# Shaping a helical minibinder to a YopX domain

The target is a YopX protein domain-containing protein from Flavobacterium hercynium, and the binder is a 71-residue minibinder.

Target sequence: MKKIYFFLDKLLKRVKIRVVSFFEKRIFALKVILKCNNMSLKLDSVKNGKTPDKEVVWIEVTSNTNLKGYALVDKTFDSEEKVSNEFRHVFFFPDVIVEKGDWVAVTTGVGKNKTSSVGGLKFHWIYWQSDKCVWNDAGGDNAWLIKYTIENKIQVPPVINN

Starting design: DELEEKFTDEEKKKFSTRLNEAEFILEFQVRKALKSDGDNKEEKLKKAFEDYEEQLKDLKKDALKVLKKKQ

Backbone model:
């Protein structure tokens, strides 16, 4: 009787140790998978040009996502005159569903957003609607692709003219 | 020159936009082909120009359709 309970207790402790080690390995593997899957969009390249319609930013879709919640920002975003310059140098993506293997082309100029297929690749054309270049600074530029969340919003009433 | 006169400003912008997009894709595909490490650089470059030419053929076809409707 007591020898049987002692043997069963040792067996149960060995099973618990193996189960804990198994879960620890799965937690580590999950952390690695989550880290690898945290990037859904990869900034690939920026083509500058003399006019807005000749600028394009190429973005690779590395996992299925929505473009809404991302923004494209240049280096001059750190300017002290944040209100006017920040508005011109920040682009918030629209609500567009994209799939792994797709490409996003953000062009600075005016146009209608659309999707096209060429050579077995799907292209999402996103137009910034700017009449001025963003990426052709004399000192060069840095492009940032950022992910954001909106914590809350308030309405600001218009200016009262009396 | 004569063809430009027969298109509206909206039609000209639409065709210009499609041409610009085709040029962006060509530059993108050429850059990717040249960065590839494999022995198939020439095949990838050939494919890039073939896709570009196909886009130009489609653009020309659509432009001719618009001109026929104006007759």
């Amino acid at each position: 009787m007591k020898k049987i309970y002692f043997f069963l207790d040792k067996l149960l402790k060995r099973v618990k140790i193996r189960v804990v080690s198994f879960f620890e390995k799965r937690i580590f593997a999950l952390k690695v998978i989550l880290k690898c899957n945290n990037m859904s969009l990869k900034l690939d390249s920026v083509k500058n040009g003399k006019t807005p319609d000749k600028e394009v930013v190429w973005i690779e879709v590395t996992s299925n996502t929505n473009l809404k919640g991302y923004a494209l920002v240049d280096k001059t975003f750190d300017s002290e005159e944040k209100v006017s310059n920040e508005f011109r140098h920040v682009f918030f993506f629209p609500d567009v569903i994209v799939e792994k293997g797709d490409w996003v082309a953000v062009t600075t100029g005016v146009g209608k957003n659309k999707t096209s297929s060429v050579g077995g690749l799907k292209f999402h054309w996103i137009y910034w609607q700017s009449d001025k270049c963003v990426w052709n600074d004399a000192g060069g530029d840095n492009a940032w692709l950022i992910k954001y969340t909106i914590e809350n919003k308030i309405q600001v009433p218009p200016v009262i003219n009396n | 020159d004569e063809l430009e006169e027969k298109f509206t400003d909206e039609e000209k912008k639409k065709f210009s936009t499609r041409l610009n997009e085709a040029e962006f894709i060509l530059e993108f595909q050429v850059r990717k082909a040249l960065k590839s490490d494999g022995d198939n650089k020439e095949e990838k470059l050939k494919k890039a120009f073939e896709d570009y030419e196909e886009q130009l053929k489609d653009l020309k076809k659509d432009a001719l359709k618009v001109l026929k409707k104006k007759q």

The site lies mostly on the target's strands, where V56, W58, W103, V118, F123 and W125 form a hydrophobic surface bordered by D44, K47, D53, K54 and K114. The binder's second helix lays F24, I25 and F28 on this surface, with N20, E21, E27, R31 and K32 around them, while D51 and Q55 of its third helix rest on the target's V118.

All structures and binding effects described here come from computed models of the complex, and none is measured. Each round applies mutations to the incumbent, the best design so far.

## The polar rim

In round 1, E27P/D51E is predicted to lower binding. The binder's E27 lies against the target's K47, a contact proline gives up, and the binder's N20 loses its hydrogen bond to the backbone of the target's D53. On the third helix, E51 stays on the target's V118 and adds a hydrogen bond to the G119 backbone. Proline within a helix is the likelier culprit, though the two mutations are not separated.

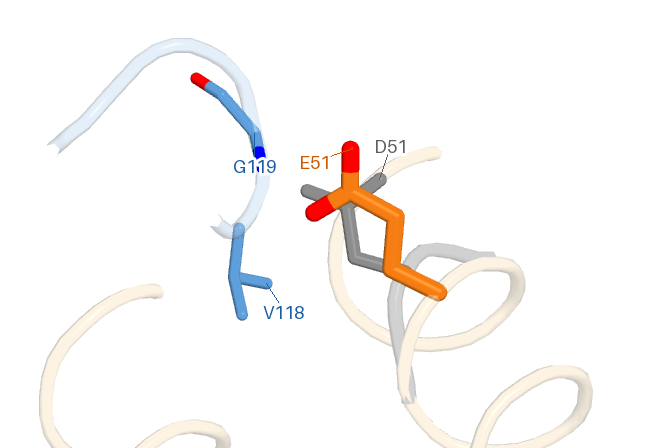
D51E beside the target's V118 and G119, with the old side chain in gray, the new one in orange and target residues in blue. Each close-up shows one of several predicted models, with close polar atoms joined by dashes; the text follows the consensus of the predictions, so the two can differ.

In round 2, K13L/E27Q/R31K is expected to leave binding about as it is. The binder's R31 forms a salt bridge with the target's D44 and a hydrogen bond to S45, and lysine keeps neither. Q27 only grazes the target's K47, L13 loses a faint contact with V110, and the binder shifts. These rim contacts appear to have some slack, but the starting design remains the incumbent.

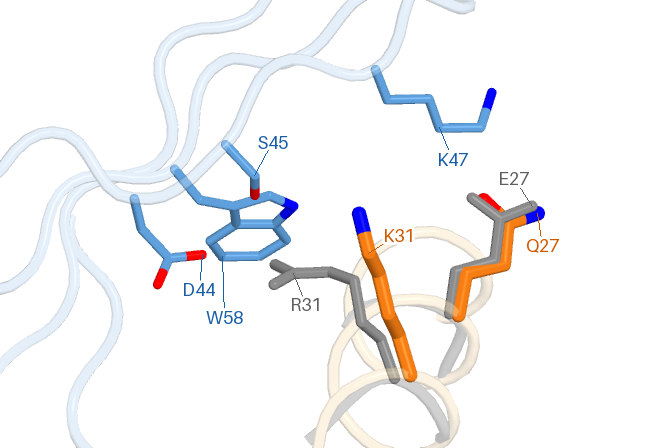
R31K and E27Q with the target's D44, S45, K47 and W58.

## The strands around V118 and W125

Against the target, E21V/Q29L in round 3 makes for a worse predicted binder. The binder's E21 pairs with the target's K114, hydrogen-bonds to Y127 and rests on W125, whereas valine retains only the W125 contact. L29 merely brushes the target's L121, and the binder moves, taking Q55 off V118. The lost polar contacts plausibly explain the decline, and neither mutation is kept.

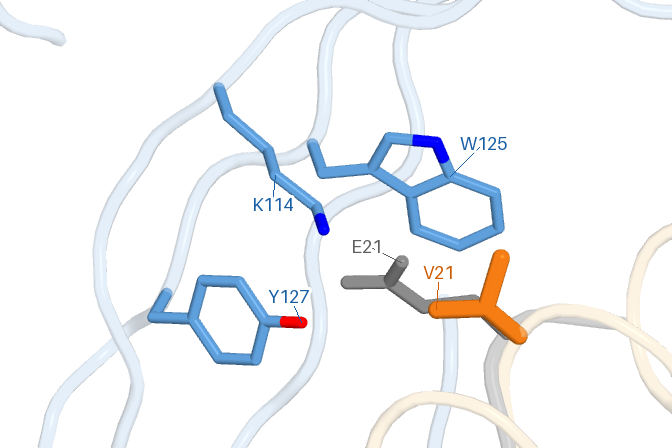
E21V with the target's K114, W125 and Y127.

Here, in round 4, Q29F raises predicted binding. Glutamine scarcely reaches the target's V118, but phenylalanine settles against V118, G119, L121 and F123. The binder's F28 also gains L121, and its N20 adds a hydrogen bond to D53. The ring probably covers a hydrophobic patch that glutamine leaves open and that leucine hardly reached in round 3. This variant becomes the incumbent.

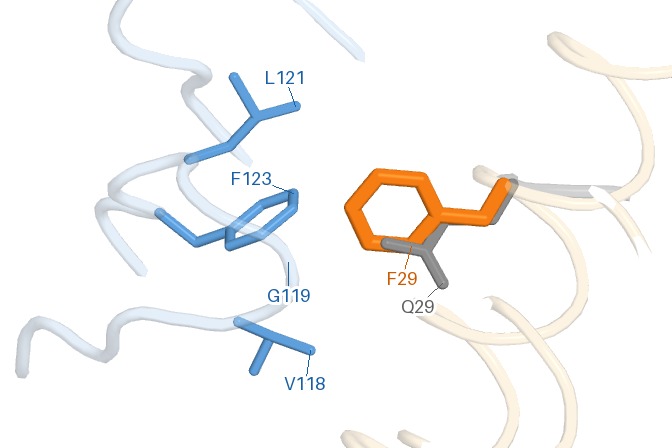
Q29F with the target's V118, G119, L121 and F123.

## Along the second helix

In round 5, K35E is expected to leave binding essentially unchanged. Neither residue makes a lasting contact with the target, which may be why the charge reversal is tolerated, even though the binder shifts and its E27 no longer lies against the target's K47. The incumbent stays.

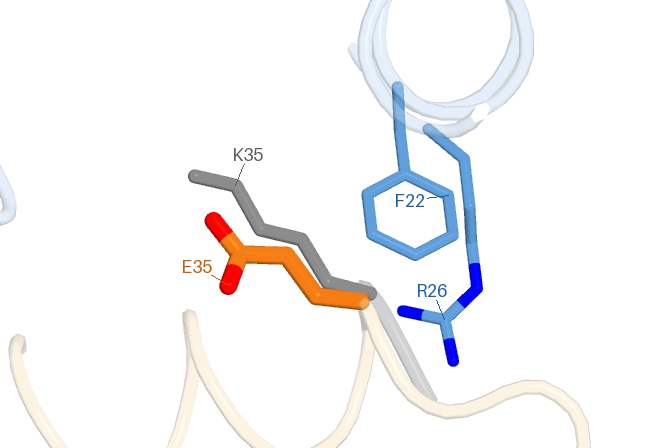
K35E, with the old binder laid onto the new pose and the target's F22 and R26 drawn.

Round 6 tries E21D, which makes for a worse binder in the model. Aspartate keeps the salt bridge to the target's K114, the hydrogen bond to Y127 and the contact with W125, so the contacts do not explain the loss. A shorter side chain may make them with poorer geometry. Charge alone seems insufficient, and glutamate is retained.

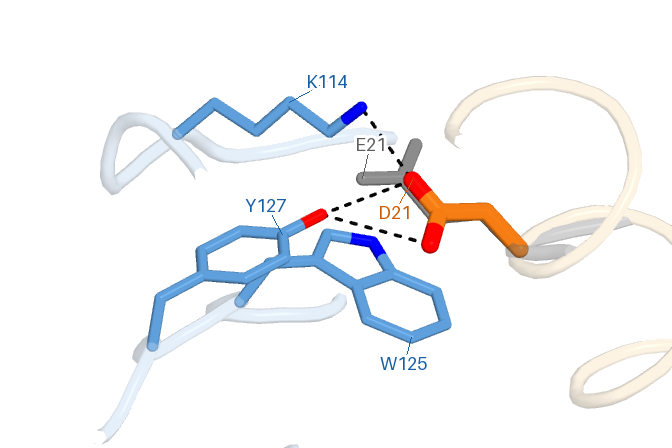
E21D with the target's K114, W125 and Y127.

Here, in round 7, E21I/F24W/D51M lowers predicted binding sharply. The model cannot place the binder reliably, so no new contacts can be read. Isoleucine removes the carboxylate that serves the target's K114 and Y127, tryptophan adds bulk where F24 fits among K47, K54, V56 and W125, and methionine replaces the aspartate on V118. The blame cannot be divided, and all are discarded.

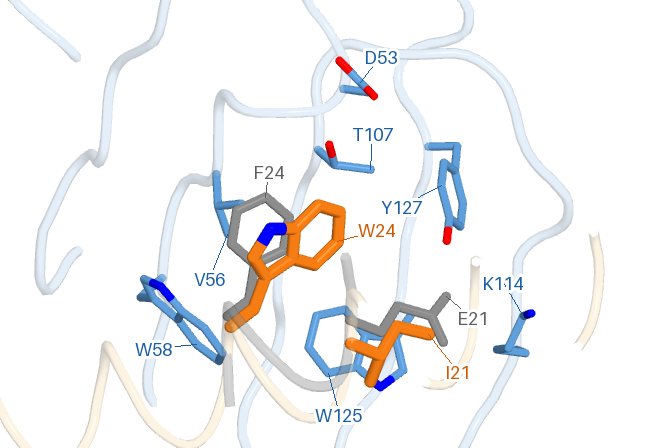
F24W and E21I with target residues including V56, W58, K114, W125 and Y127.

In round 8, R31W/K32L is expected to weaken binding greatly. Both original residues form salt bridges with the target's D44, and K32 also lies on W103. W31 only skims D44, L32 makes no stable contact, and the binder shifts so that its F24 and E27 leave the target's K47. Since the R31 bridge was lost at little apparent cost in round 2, the trouble may be the removal of both charges, or the bulk of tryptophan.

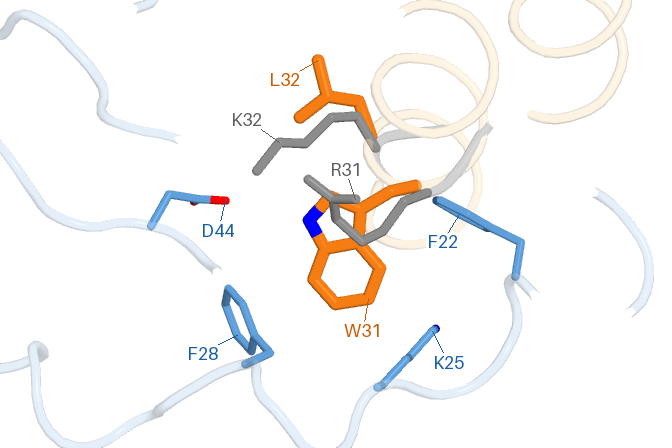
R31W and K32L, with the old binder laid onto the new pose and the target's F22, K25, F28 and D44 drawn.

## The first helix and the surface near W58

Against the target, E2D in round 9 makes for a binder of much the same predicted strength. The position lies on the binder's first helix, and neither acid engages the target. The mutation is not carried forward.

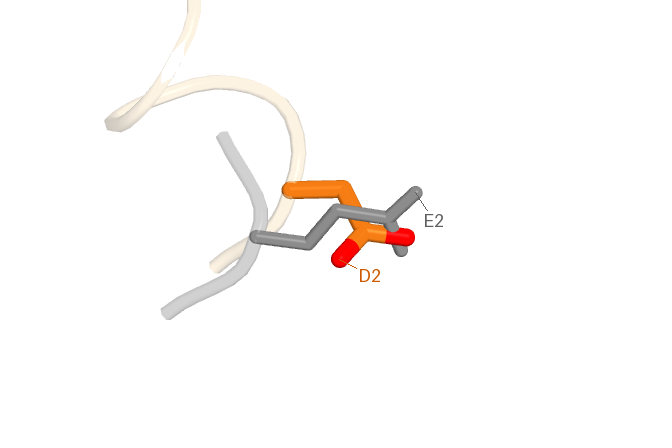
E2D, with no target residue close enough to be drawn.

Here, in round 10, E27Y/F28W/R31N lowers computed binding severely, and no trustworthy arrangement of the complex emerges. In the incumbent, the binder's F28 sits among the target's W58, W103, L121 and F123, flanked by salt bridges from E27 to K47 and from R31 to D44. Enlarging the ring while removing both charges may disrupt fit and electrostatics together. The Q29F design remains the incumbent.

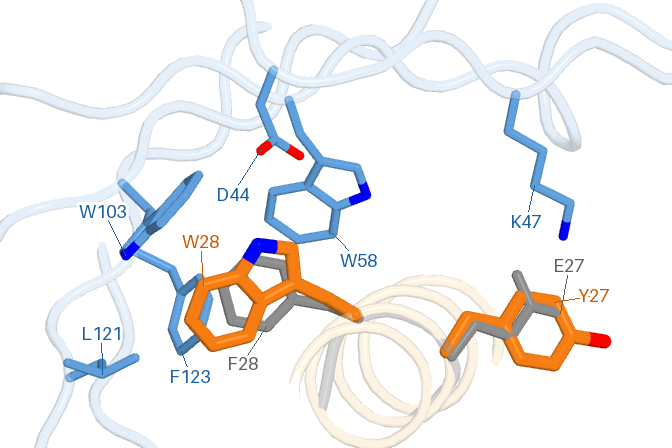
F28W and E27Y, with the variant laid onto the earlier design's pose beside the target's D44, K47, W58, W103, L121 and F123.

## The V110 loop and the aromatic centre

In round 11, K13L/V30I/Q55A is expected to improve binding. The binder's K13 hydrogen-bonds to the backbone of the target's V110, and leucine trades this for nonpolar contact with the same residue. Position 30 stays clear of the target, while A55 gives up the contact with V118. Leucine suits a valine neighbour, and alanine favors helix formation, but no mutation can be credited alone, and K13L was also part of the neutral round 2. All three enter the incumbent.

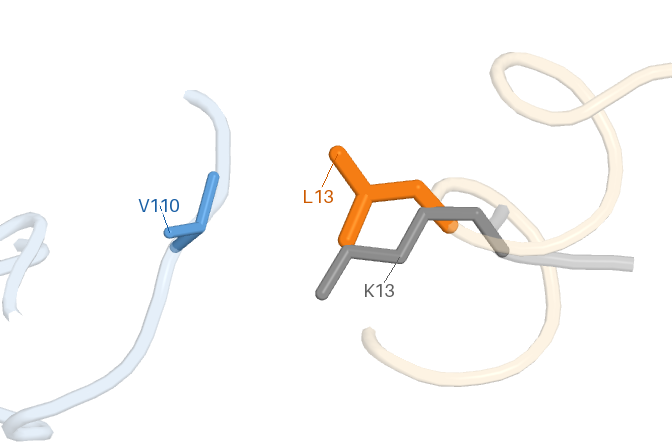
K13L beside the target's V110.

Round 12 introduces E21Q/F28Y, which makes for a far worse predicted binder. Q21 keeps the target's W125 and Y127 but loses the salt bridge to K114. Y28 stays on W58 and W103, but leaves L121 and F123 and hydrogen-bonds to D44. The binder shifts, and its L13 and T17 lose the target's V110 and Y127. The hydroxyl may draw the ring from its hydrophobic seat, although the missing charge could matter too.

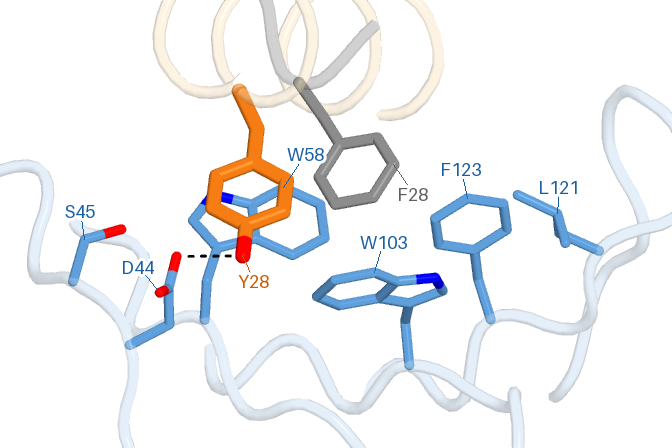
F28Y with the target's D44, S45, W58, W103, L121 and F123.

Here, in round 13, T17W/E23W/R31N lowers predicted binding steeply. The binder's T17 rests on the target's Y127, whereas tryptophan lies along V110, G111 and K112 and hydrogen-bonds to the V110 backbone. W23 forfeits a salt bridge with the target's K54, N31 loses D44 and S45, and the binder's L13 and F24 slip off V110 and K47, respectively. The new loop contacts apparently cannot offset these losses, so the incumbent stands.

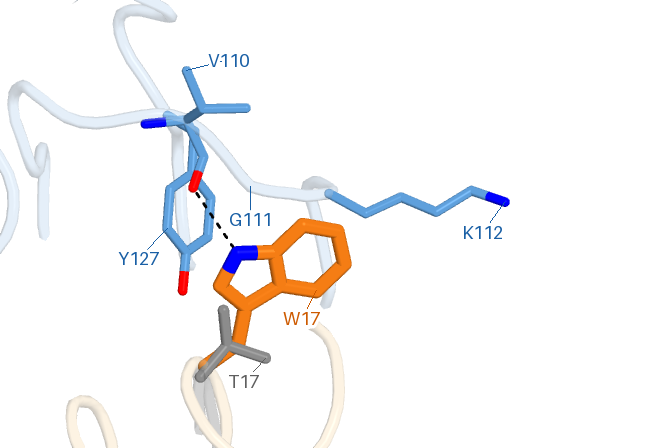
T17W, with the old binder laid onto the new pose and the target's V110, G111, K112 and Y127 drawn.

In round 14, D1S/T17N is expected to strengthen binding. Asparagine hydrogen-bonds to the backbone of the target's V110, as tryptophan did, but also preserves threonine's contact with Y127. A compact amide seems able to serve both neighbours. Position 1 makes no steady contact with the target, so T17N is the likelier cause, though it is not tested alone. Both mutations pass into the incumbent.

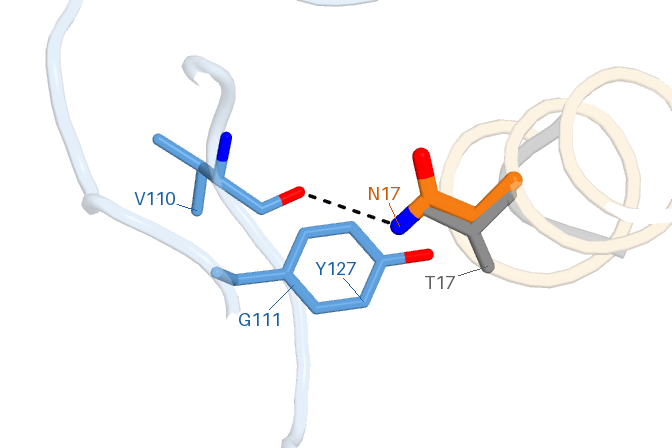
T17N with the target's V110, G111 and Y127.

## The K54 edge and its neighbours

Against the target, N20H/E23K/F24I in round 15 makes for a worse modelled binder. The binder's N20 hydrogen-bonds to the target's K54 and to both the side chain and backbone of D53, while histidine keeps D53 but loses its backbone bond and K54. I24 holds V56 and W125 and reaches W58, yet lets go of K47 and K54. K23 loses a marginal contact with K54. Weaker engagement of this edge is a plausible cause, and the variant is dropped.

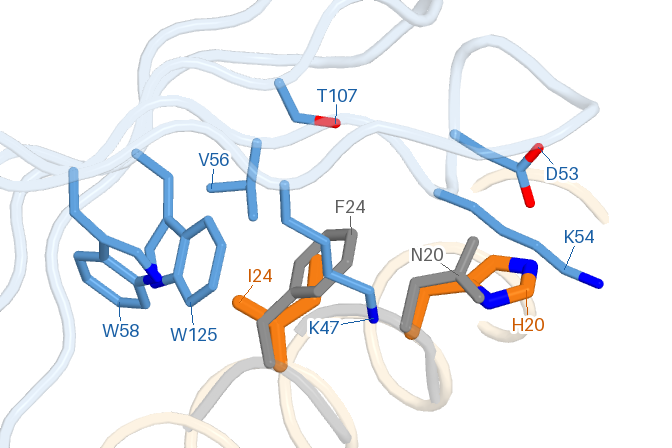
F24I and N20H with target residues including K47, D53, K54, V56, W58 and W125.

Here, in round 16, E23R/E27A/K32N keeps predicted binding roughly steady. A27 loses the salt bridge to the target's K47, N32 loses D44 and W103, and R23 brings a like charge close to K54. The only gain is added packing of the binder's E21 against the target's K114. Exposed salt bridges often contribute little because water competes for them, and the binder's R31 is still there to serve D44. The incumbent is unchanged.

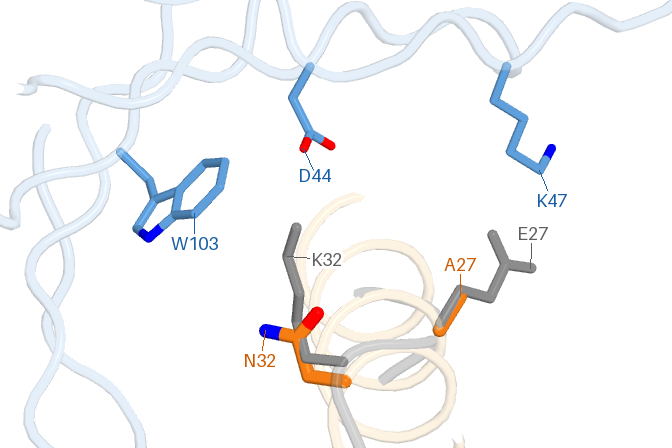
K32N and E27A with the target's D44, K47 and W103.

In round 17, E23W/F28Y is expected to weaken binding drastically. W23 makes no lasting contact, where glutamate only grazes the target's K54. Y28 keeps W58 and W103, hydrogen-bonding to the latter, but again abandons L121 and F123. This recurs with the binder's E21 intact, which points to the hydroxyl, although E23W also appeared in the poor variant of round 13. Neither mutation is kept.

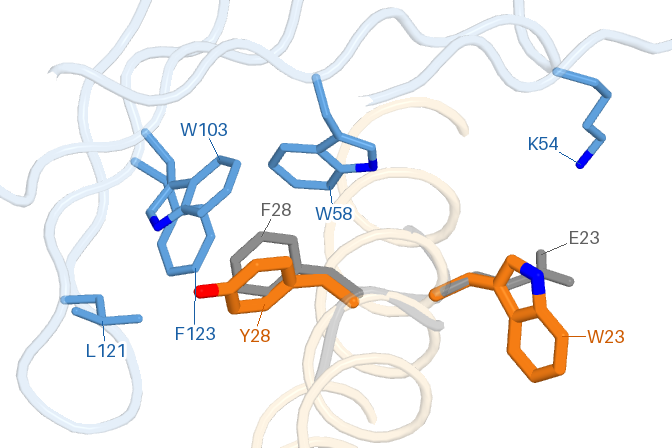
F28Y and E23W with the target's K54, W58, W103, L121 and F123.

## What the target asks of a binder

The best design is the incumbent from round 14, carrying D1S/K13L/T17N/Q29F/V30I/Q55A. It is predicted to bind far better than the starting design, and its interface is modelled with confidence.

Final design: SELEEKFTDEEKLKFSNRLNEAEFILEFFIRKALKSDGDNKEEKLKKAFEDYEEALKDLKKDALKVLKKKQ

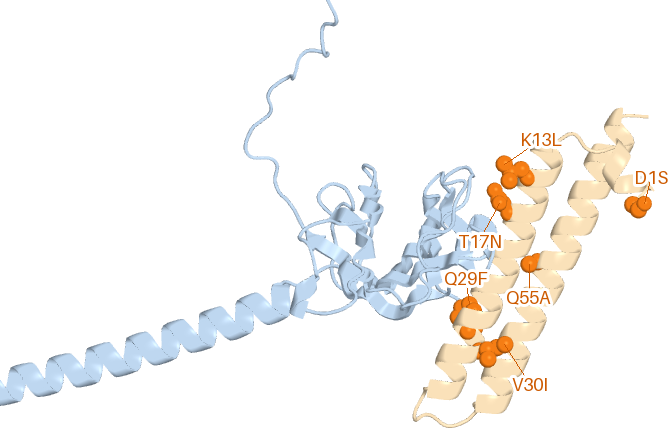
The whole final complex, with the target in pale blue, the binder in pale orange and the side chains that differ from the start as orange spheres.

The predictions favor a hydrophobic centre on the binder's second helix: F24 on the target's V56 and W125, I25 on V118, F123 and W125, F28 between W58, W103, L121 and F123, and F29 on V118, L121 and F123. Phenylalanine at 29 is the one gain traced to a single mutation. Every variant replacing F24 or F28 fares worse, though always alongside other changes.

Around this centre, the models favor glutamate at binder position 21 for the target's K114 and Y127, where even aspartate falls short. They also favor asparagine at 20 for D53 and K54, and probably asparagine at 17 for the V110 backbone and Y127. The salt bridges from the binder's E27, R31 and K32 look more negotiable, provided a positive residue remains near the target's D44, ideally at 31.

The predictions argue against proline in the second helix, tyrosine or tryptophan at 28, and tryptophan at 17, 23, 24 or 31, with the caveat that each was tried only in combination.